Engineer: The target is a thioredoxin family protein from Alkalibacillus: MSQTETLQSIEEVRAFVAENDHALLFISSQGCSVCSALWPRIQDELETYDNIALGYVDVDEVKEVSGEYLVFTAPITLVFQNQKEVMREDRFIRIEAFSEKMDLMLT

The starting antibody Fv, numbered sequentially along each chain: VH: QVQLQQPGTELVKPGASVKLSCKASGYTFTKHRMHWVKQRPGQGLEWIGHIRPSYGITNYNEKFKRMATLTVDKSSSTAYMQLSSLTSEDSAVYYCARLITFRGNAMDYWGQGTSVTVSS VL: EIQMTQTTSSLSASLGDRVTISCRASQDIMNFLNWYQQKPDGTVKLLIYYANRLHSGVPSRFSGSGSGTDYSLTISNLEQEDIATYFCQQTKSSPETFGGGTKLEIK

This is the structural model for those sequences.
């Protein structure tokens, strides 16, 4: 089971990225059916790892994320390693390829 | 043995302020958000807000933003909530609760609650 | 603001029964749903987090289920110590909100 938290301000997003050596931000929007379908898939792919933190952000709640992380569509999955963005996937994410990249990074 | 210690009661006059304390022990204080929750007698629970102790970052329910101020003292592992301009509608039990990291923002340990009575 | 509805405010059951307490969200909360037990003396404990994950030290007779907008807490083999009020909580969006509670009494 993957471990997640919701992030409700830009300050919380910044702290989340700063506090975790591996961090994933899932950036959603209100009423996004693709987001609702994809988020569980991301969690399932990462449930066996214990060295990555998963953060859920609603861009309609935390509007600063758009400008700070250059997010112009939803969903967007960002992965940070040691506070640096190393992966960015949009709604057309290929789950198998994503899973392979994550496995190389986390093992 | 995570513990959150809160004083039991506070009697306050209308228009006054009160500062409620929540002393944490048994864990690394700066690693967990501290939440505050209101419960009026016979009623449900209302989320007031939370604070991340490491950076002092707060997030408030807009309903409480004008009257509640959350702070921490990292050296004493104590969280505080100041409630200002109190009215009889603010009479309630006020809980502090620790957020369990990476568990869907759940609150795994709760204080015993402080009963605040606002009366003239 | 996401409204959480527990339509059953009070419930009576016998020792050994299986009871189910329902919680409905006004919009998809993506499993960001927690269950709490409040004893008559005011003591609050976490039971279930992220819709269906059992918190450490909670008896296995408690279980959570649901997704989207509809969630449930199930208590099997009801015991005397289960006399309490049960609250659901969503943490997907700020402000975090609680259901109105379901008071469980044992006859």
């Amino acid at each position: 089971m993957s471990q997640t938290e919701t992030l409700q301000s830009i300050e919380e997003v910044r702290a989340f990225v700063a506090e975790n050596d591996h961090a994933l931000l899932f950036i959603s929007s209100q009423g996004c059916s693709v987001c609702s379908a994809l988020w569980p898939r991301i969690q399932d792919e990462l449930e066996t790892y214990d060295n990555i933190a998963l953060g859920y952000v609603d861009v309609d709640e935390v509007k600063e994320v758009s400008g700070e992380y250059l997010v112009f569509t939803a969903p967007i999955t960002l992965v940070f390693q040691n506070q640096k963005e190393v992966m960015r996937e949009d709604r057309f994410i290929r789950i198998e390829a994503f899973s392979e990249k994550m496995d190389l990074m986390l093992t | 043995q995570v513990q959150l210690q809160q004083p039991g009661t506070e009697l306050v006059k209308p228009g006054a302020s009160v500062k409620l304390s929540c002393k944490a022990s048994g864990y690394t204080f700066t690693k967990h958000r501290m939440h505050w929750v209101k419960q009026r007698p016979g009623q449900g629970l209302e989320w007031i807000g939370h604070i991340r102790p490491s950076y002092g970052i707060t997030n408030y329910n807009e309903k409480f933003k004008r009257m509640a101020t959350l702070t921490v003292d990292k050296s004493s592992s104590t969280a505080y909530m100041q409630l200002s301009s109190l009215t009889s509608e603010d009479s309630a039990v006020y809980y502090c609760a620790r957020l369990i990291t990476f568990r869907g923002n759940a609150m795994d340990y709760w204080g015993q609650g402080t009963s605040v009575t606002v009366s003239s | 603001e996401i409204q959480m509805t527990q339509t059953t405010s009070s419930l009576s059951a016998s020792l050994g029964d299986r009871v189910t307490i329902s919680c409905r969200a006004s919009q998809d909360i993506m499993n960001f749903l927690n269950w709490y037990q409040q004893k008559p003396d005011g003591t609050v404990k976490l039971l279930i987090y992220y819709a269906n994950r059992l918190h450490s030290g909670v008896p296995s007779r408690f279980s959570g289920s649901g997704s989207g907008t509809d969630y449930s807490l199930t208590i099997s083999n009801l015991e005397q110590e289960d006399i309490a009020t049960y609250f659901c909580q969503q943490t997907k969006s700020s402000p975090e909100t609680f259901g109105g509670g379901t008071k469980l009494e044992i006859k």

Analyst: All structures and binding changes here are computed predictions, not measurements.

Engineer: With heavy N59G and light Q27E, is predicted binding stronger or weaker?

Analyst: Weaker. Heavy Asn59 in CDR-H2 starts out hydrogen-bonded to target Gln8, which glycine has no side chain to reach. Light Gln27 in CDR-L1 only grazes target Gln30. The variant has no reliable docked structure, so neither mutation can be singled out.

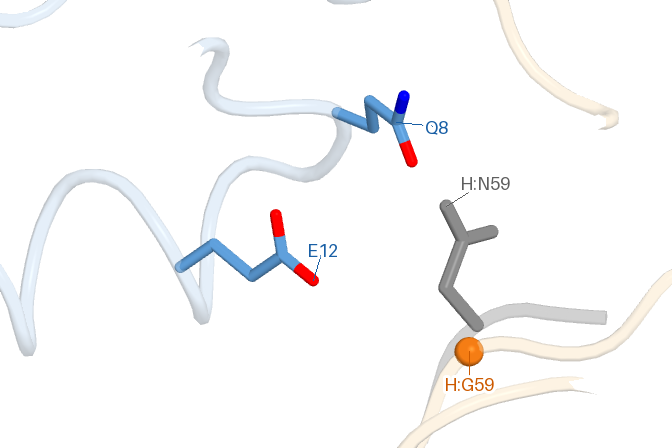
Heavy N59G near target Gln8 and Glu12, with the old side chain gray, the new one orange and target residues blue. The close-ups each come from a single predicted structure, whose polar contacts are dashed; some don't hold up in repeat predictions, and the text doesn't count them.

Engineer: Are heavy R52F and light M30Y deleterious to predicted binding?

Analyst: Yes, together they are. Heavy Arg52 in CDR-H2 forms salt bridges with target Glu5 and Glu19, and light Met30 in CDR-L1 rests against target Trp39 and Tyr56. Losing the positive charge may matter, but the new pose is too uncertain to tell.

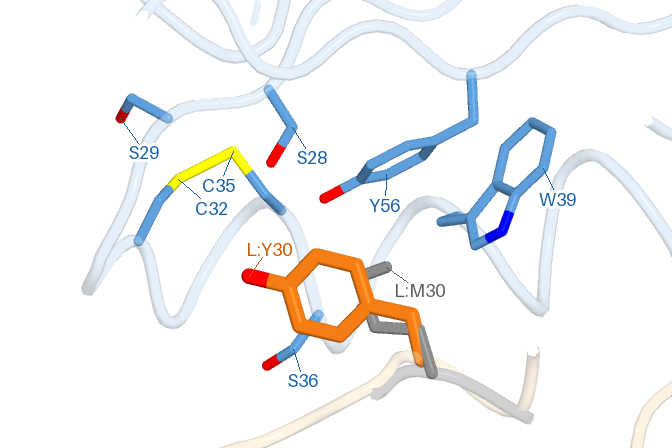
Light M30Y near target Ser36, Trp39 and Tyr56.

Engineer: Does heavy F102G sacrifice predicted binding strength?

Analyst: No, it improves greatly. Phe102 in CDR-H3 lies against target Gln3, Glu5 and Ala53. Glycine gives up that packing but keeps the backbone hydrogen bond with target Thr4. Light Thr91 gains a backbone hydrogen bond to target Gln8, while heavy Arg33 loses its bond to target Thr6. Perhaps a small, flexible residue lets the loop settle more easily along the target's strand. F102G carries forward.

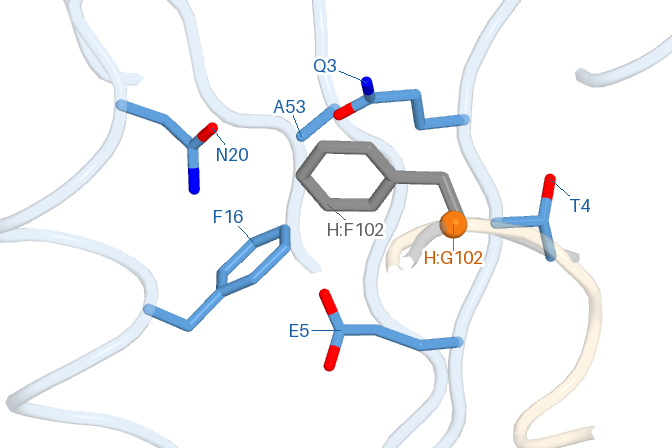
Heavy F102G beside target Gln3, Thr4, Glu5 and Ala53.

Engineer: What's the predicted binding verdict on heavy G104P?

Analyst: Unfavorable: far weaker than the best design so far. Gly104 pairs its backbone with target Thr4, whereas proline hardly reaches it, and heavy Gly102 and Arg103 lose their bonds to Thr4 too. Proline is rigid and lacks an amide hydrogen, which probably disrupts the whole pairing.

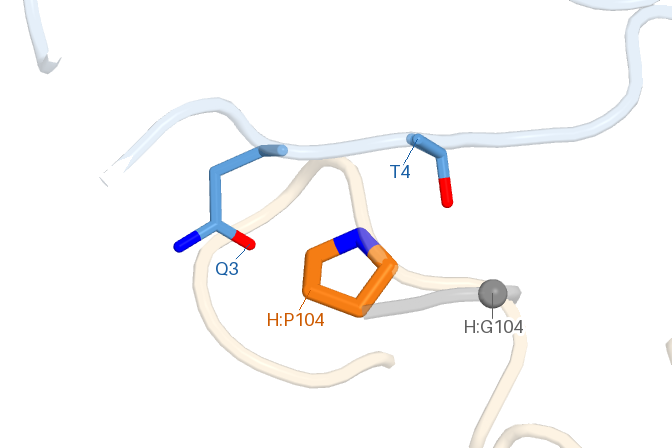
Heavy G104P beside target Gln3 and Thr4.

Engineer: Is the variant with heavy H32N and light K92R expected to retain less affinity than the best design so far?

Analyst: No, it is expected to hold more. Light Arg92 in CDR-L3 keeps lysine's salt bridge to target Asp58 and packing on target Tyr56, and adds a hydrogen bond to Tyr56. Arginine's broad, charged tip plausibly suits both partners. Heavy position 32 in CDR-H1 makes no lasting contact either way, though it could contribute indirectly. Both mutations stay.

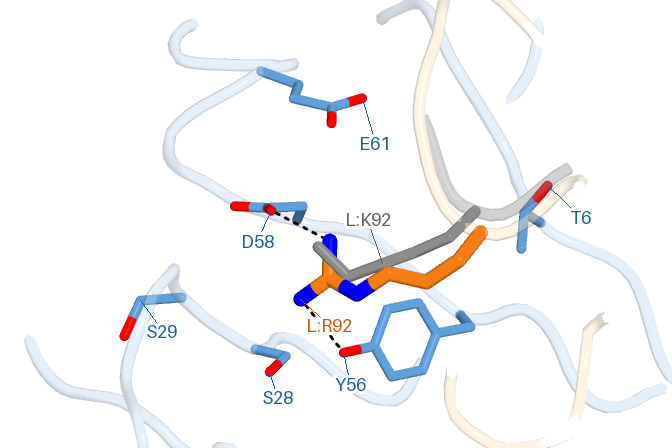
Light K92R beside target Tyr56 and Asp58.

Engineer: Light M30F with light E96Y: stronger or weaker in the prediction?

Analyst: Much weaker. Phe30 covers the same target residues as methionine: Ser36, Trp39 and Tyr56. Tyr96 in CDR-L3 keeps glutamate's hydrogen bond to target Gln8 and adds packing there. Light Phe32 loses contact with target Glu5, but these changes hardly explain such a drop.

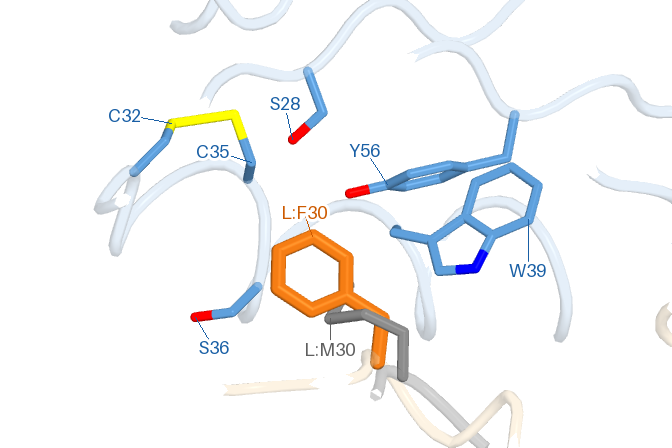
Light M30F near target Ser36, Trp39 and Tyr56.

Engineer: Is heavy L99E with light M30F predicted to harm binding?

Analyst: No, it is advantageous. Phe30 now also reaches target Cys35, and its ring seems suited to the aromatic patch of Trp39 and Tyr56. Heavy Leu99 in CDR-H3 has no steady contact, while Glu99 sits near target Glu5, where like charges would ordinarily repel. Meanwhile, heavy Arg52 shifts its salt bridge from target Glu19 to Glu5, and heavy Arg33 regains the target Thr6 backbone. Both mutations are kept, with their separate effects unresolved.

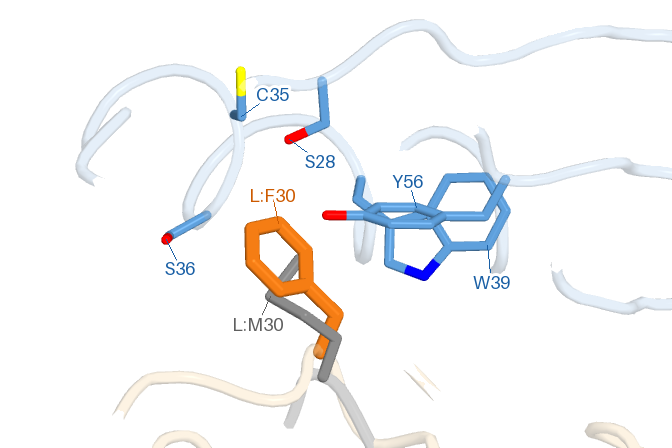
Light M30F near target Cys35, Ser36, Trp39 and Tyr56.

Engineer: Do heavy S54A and light E96Y cost any computed binding strength?

Analyst: No, strength improves. Heavy Ser54 in CDR-H2 by now only brushes target Glu19, and alanine lets go. Heavy Arg52 swings back from Glu5 to Glu19, and heavy Tyr55 gains a hydrogen bond there. Light Tyr96 again packs and hydrogen-bonds with target Gln8. Both carry forward. So M30F and E96Y, which fared badly as a pair, now coexist, suggesting that their effects depend on the surrounding sequence.

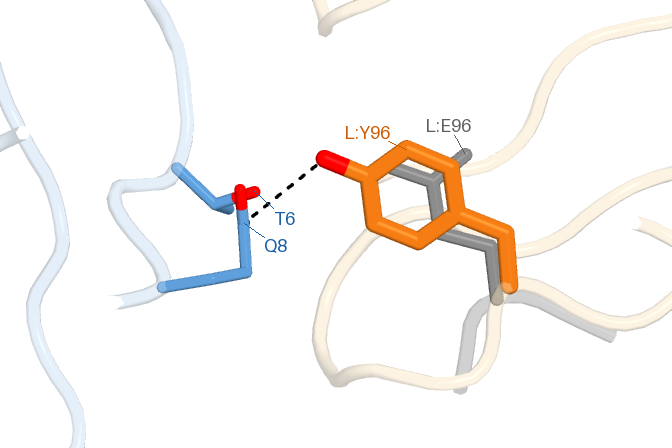
Light E96Y near target Thr6 and Gln8.

Engineer: What's the verdict on heavy Y55N with light S94R?

Analyst: Unfavorable: weaker predicted binding. Heavy Tyr55 in CDR-H2 lies on target Ala15 and Glu19, and the shorter asparagine holds neither. In CDR-L3, position 94's backbone hydrogen bond moves from target Glu61 to Gln8, while light Tyr96 loses its bond to Gln8. Either mutation could be responsible.

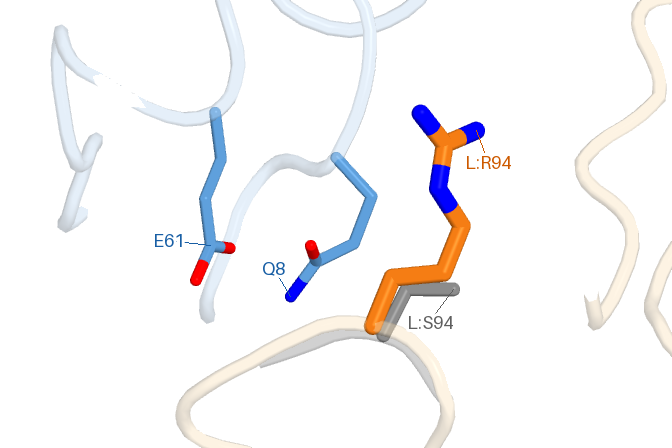
Light S94R near target Gln8 and Glu61.

Engineer: With heavy R33T and light Y96I, is less affinity retained than in the best design so far?

Analyst: Yes, less is predicted. Heavy Arg33 in CDR-H1 bridges target Glu5 and Glu12, while short, neutral threonine contacts neither. Light Ile96 cannot offer tyrosine's hydroxyl and scarcely meets target Gln8. Both losses plausibly contribute.

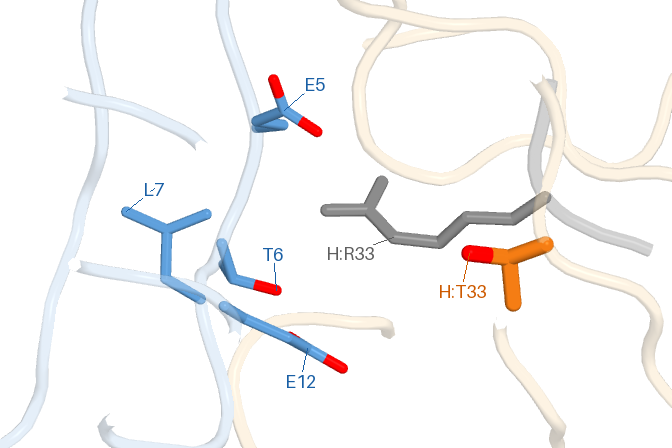
Heavy R33T near target Glu5, Thr6 and Glu12.

Engineer: Is modelled binding stronger or weaker with heavy R52H and heavy T101P?

Analyst: Neither; about equal, so the best design so far stands. His52 gives up arginine's salt bridges to target Glu12 and Glu19. Pro101 in CDR-H3 drops threonine's faint contact with target Gln3 and Glu5. New hydrogen bonds, including heavy His50 to Glu12, may compensate. Arg52's charge evidently isn't indispensable here.

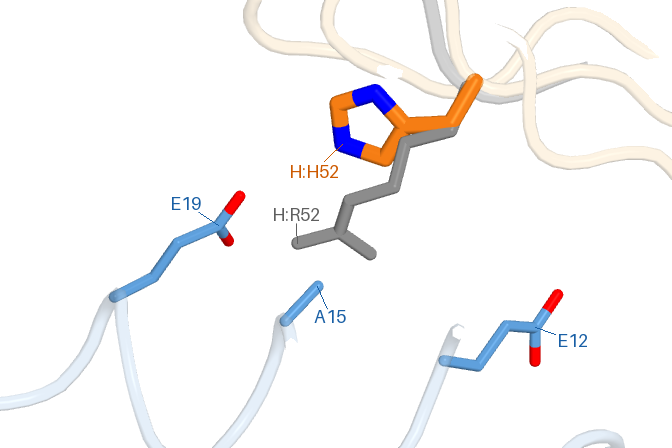
Heavy R52H near target Glu12, Ala15 and Glu19.

Engineer: Are heavy Y55L and light S94G deleterious?

Analyst: No, they are neutral for predicted binding, and are not kept. Leu55 loses tyrosine's contacts with target Ala15 and Glu19, while Gly94 preserves the backbone hydrogen bond to target Glu61. Those Tyr55 contacts thus look dispensable, which hints that Arg94 hurt the earlier variant without isolating it.

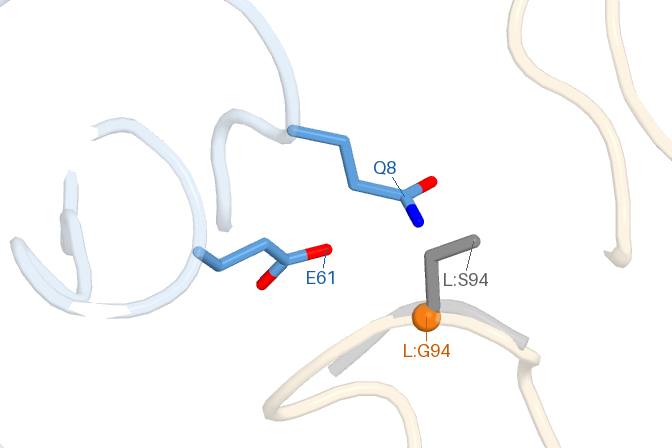
Light S94G near target Gln8 and Glu61.

Engineer: Do light R92Y and light S94Y sacrifice predicted strength?

Analyst: Yes, a great deal. Tyr92 still packs on target Tyr56, but loses the hydrogen bond there and trades the Asp58 salt bridge for a neutral hydrogen bond. Tyr94 leans on target Gln8 and loses the bond to Glu61. Light Asp28 also releases target Serine 36. Lost charge and added bulk may both count.

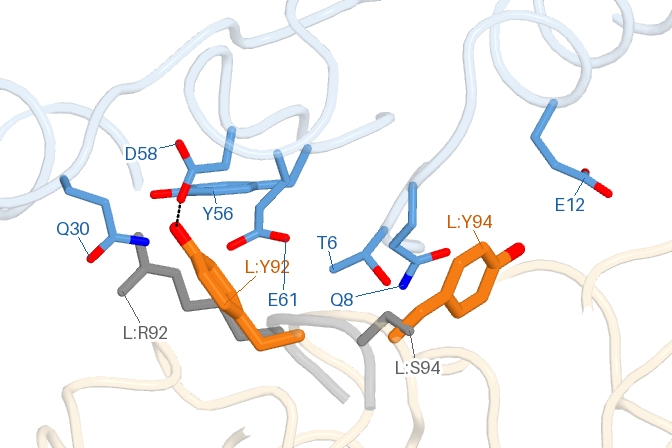
Light R92Y and S94Y near target Gln8, Tyr56, Asp58 and Glu61.

Engineer: What's the computed binding verdict on heavy N59F with heavy G104R?

Analyst: Unfavorable: far weaker, with no trustworthy pose. Asn59 at this stage hydrogen-bonds to target Glu12, which a phenylalanine side chain cannot do. Gly104 sits against the target Thr4 backbone, where there may be little room for arginine. Either could contribute.

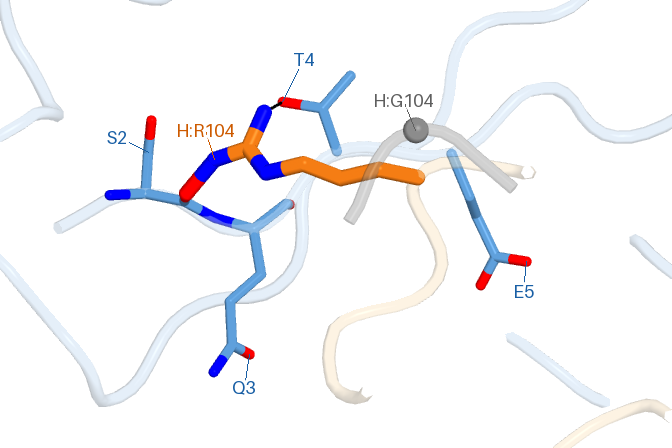
Heavy G104R beside target Gln3, Thr4 and Glu5.

Engineer: Is the variant with light F32V and light R92Q predicted to retain less affinity?

Analyst: Yes, far less. Light Phe32 in CDR-L1 spans target Thr4, Glu5, Thr6, Trp39 and Tyr56, probably too much surface for valine. Glutamine removes the charge that pairs with target Asp58. Both explanations are inferences, since this variant's placement is uncertain.

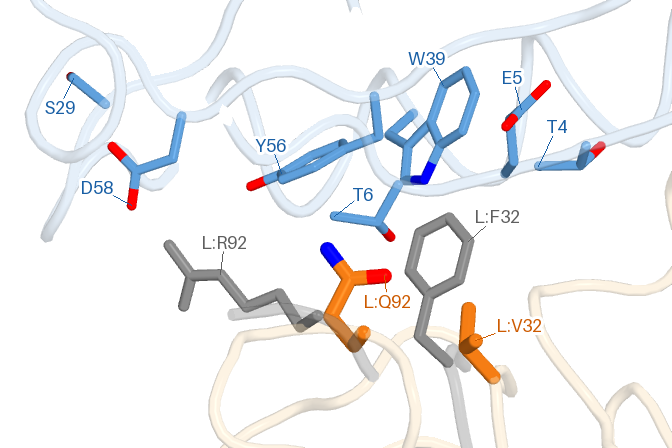
Light F32V and R92Q near target Thr6, Trp39, Tyr56 and Asp58.

Engineer: Which design is best overall?

Analyst: The one with heavy H32N, S54A, L99E and F102G, and light M30F, K92R and E96Y. Its interface is confidently modelled, and its predicted binding is far stronger than at the start.

Its sequence is: VH: QVQLQQPGTELVKPGASVKLSCKASGYTFTKNRMHWVKQRPGQGLEWIGHIRPAYGITNYNEKFKRMATLTVDKSSSTAYMQLSSLTSEDSAVYYCAREITGRGNAMDYWGQGTSVTVSS VL: EIQMTQTTSSLSASLGDRVTISCRASQDIFNFLNWYQQKPDGTVKLLIYYANRLHSGVPSRFSGSGSGTDYSLTISNLEQEDIATYFCQQTRSSPYTFGGGTKLEIK

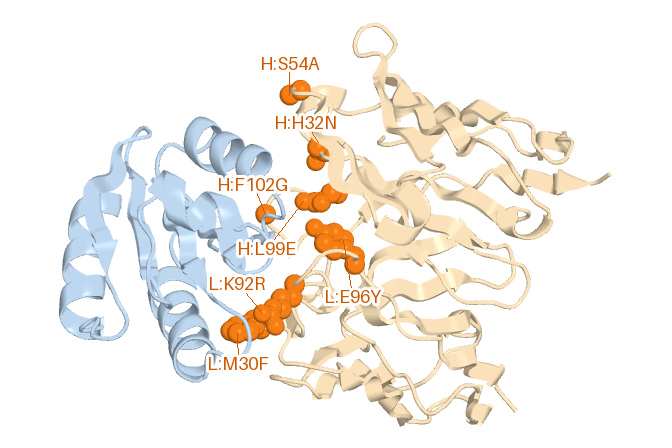
The whole final complex, with the target pale blue, the binder pale orange and side chains that differ from the start as orange spheres.

Engineer: What does this target want from a binder?

Analyst: The predictions most clearly favor heavy residues 102 to 104 pairing their backbone with target Thr4, with glycine at 102 and 104. These are the only positions tested by single mutations. Beside them, heavy Asn105 hydrogen-bonds to target Thr6.

Paired mutations give more tentative support to positive charges at heavy 33, facing target Glu5 and Glu12, and at light 92, facing target Asp58. They also favor phenylalanines at light 30 and 32 over target Trp39 and Tyr56, a hydrogen-bonding asparagine at heavy 59, and, in this background, tyrosine at light 96 against target Gln8. Heavy 52 and 55 appear more tolerant.

They argue against phenylalanine at heavy 102, proline at heavy 104 and, less certainly, bulky residues at light 94 or neutral replacements for heavy Arg33 and light Arg92.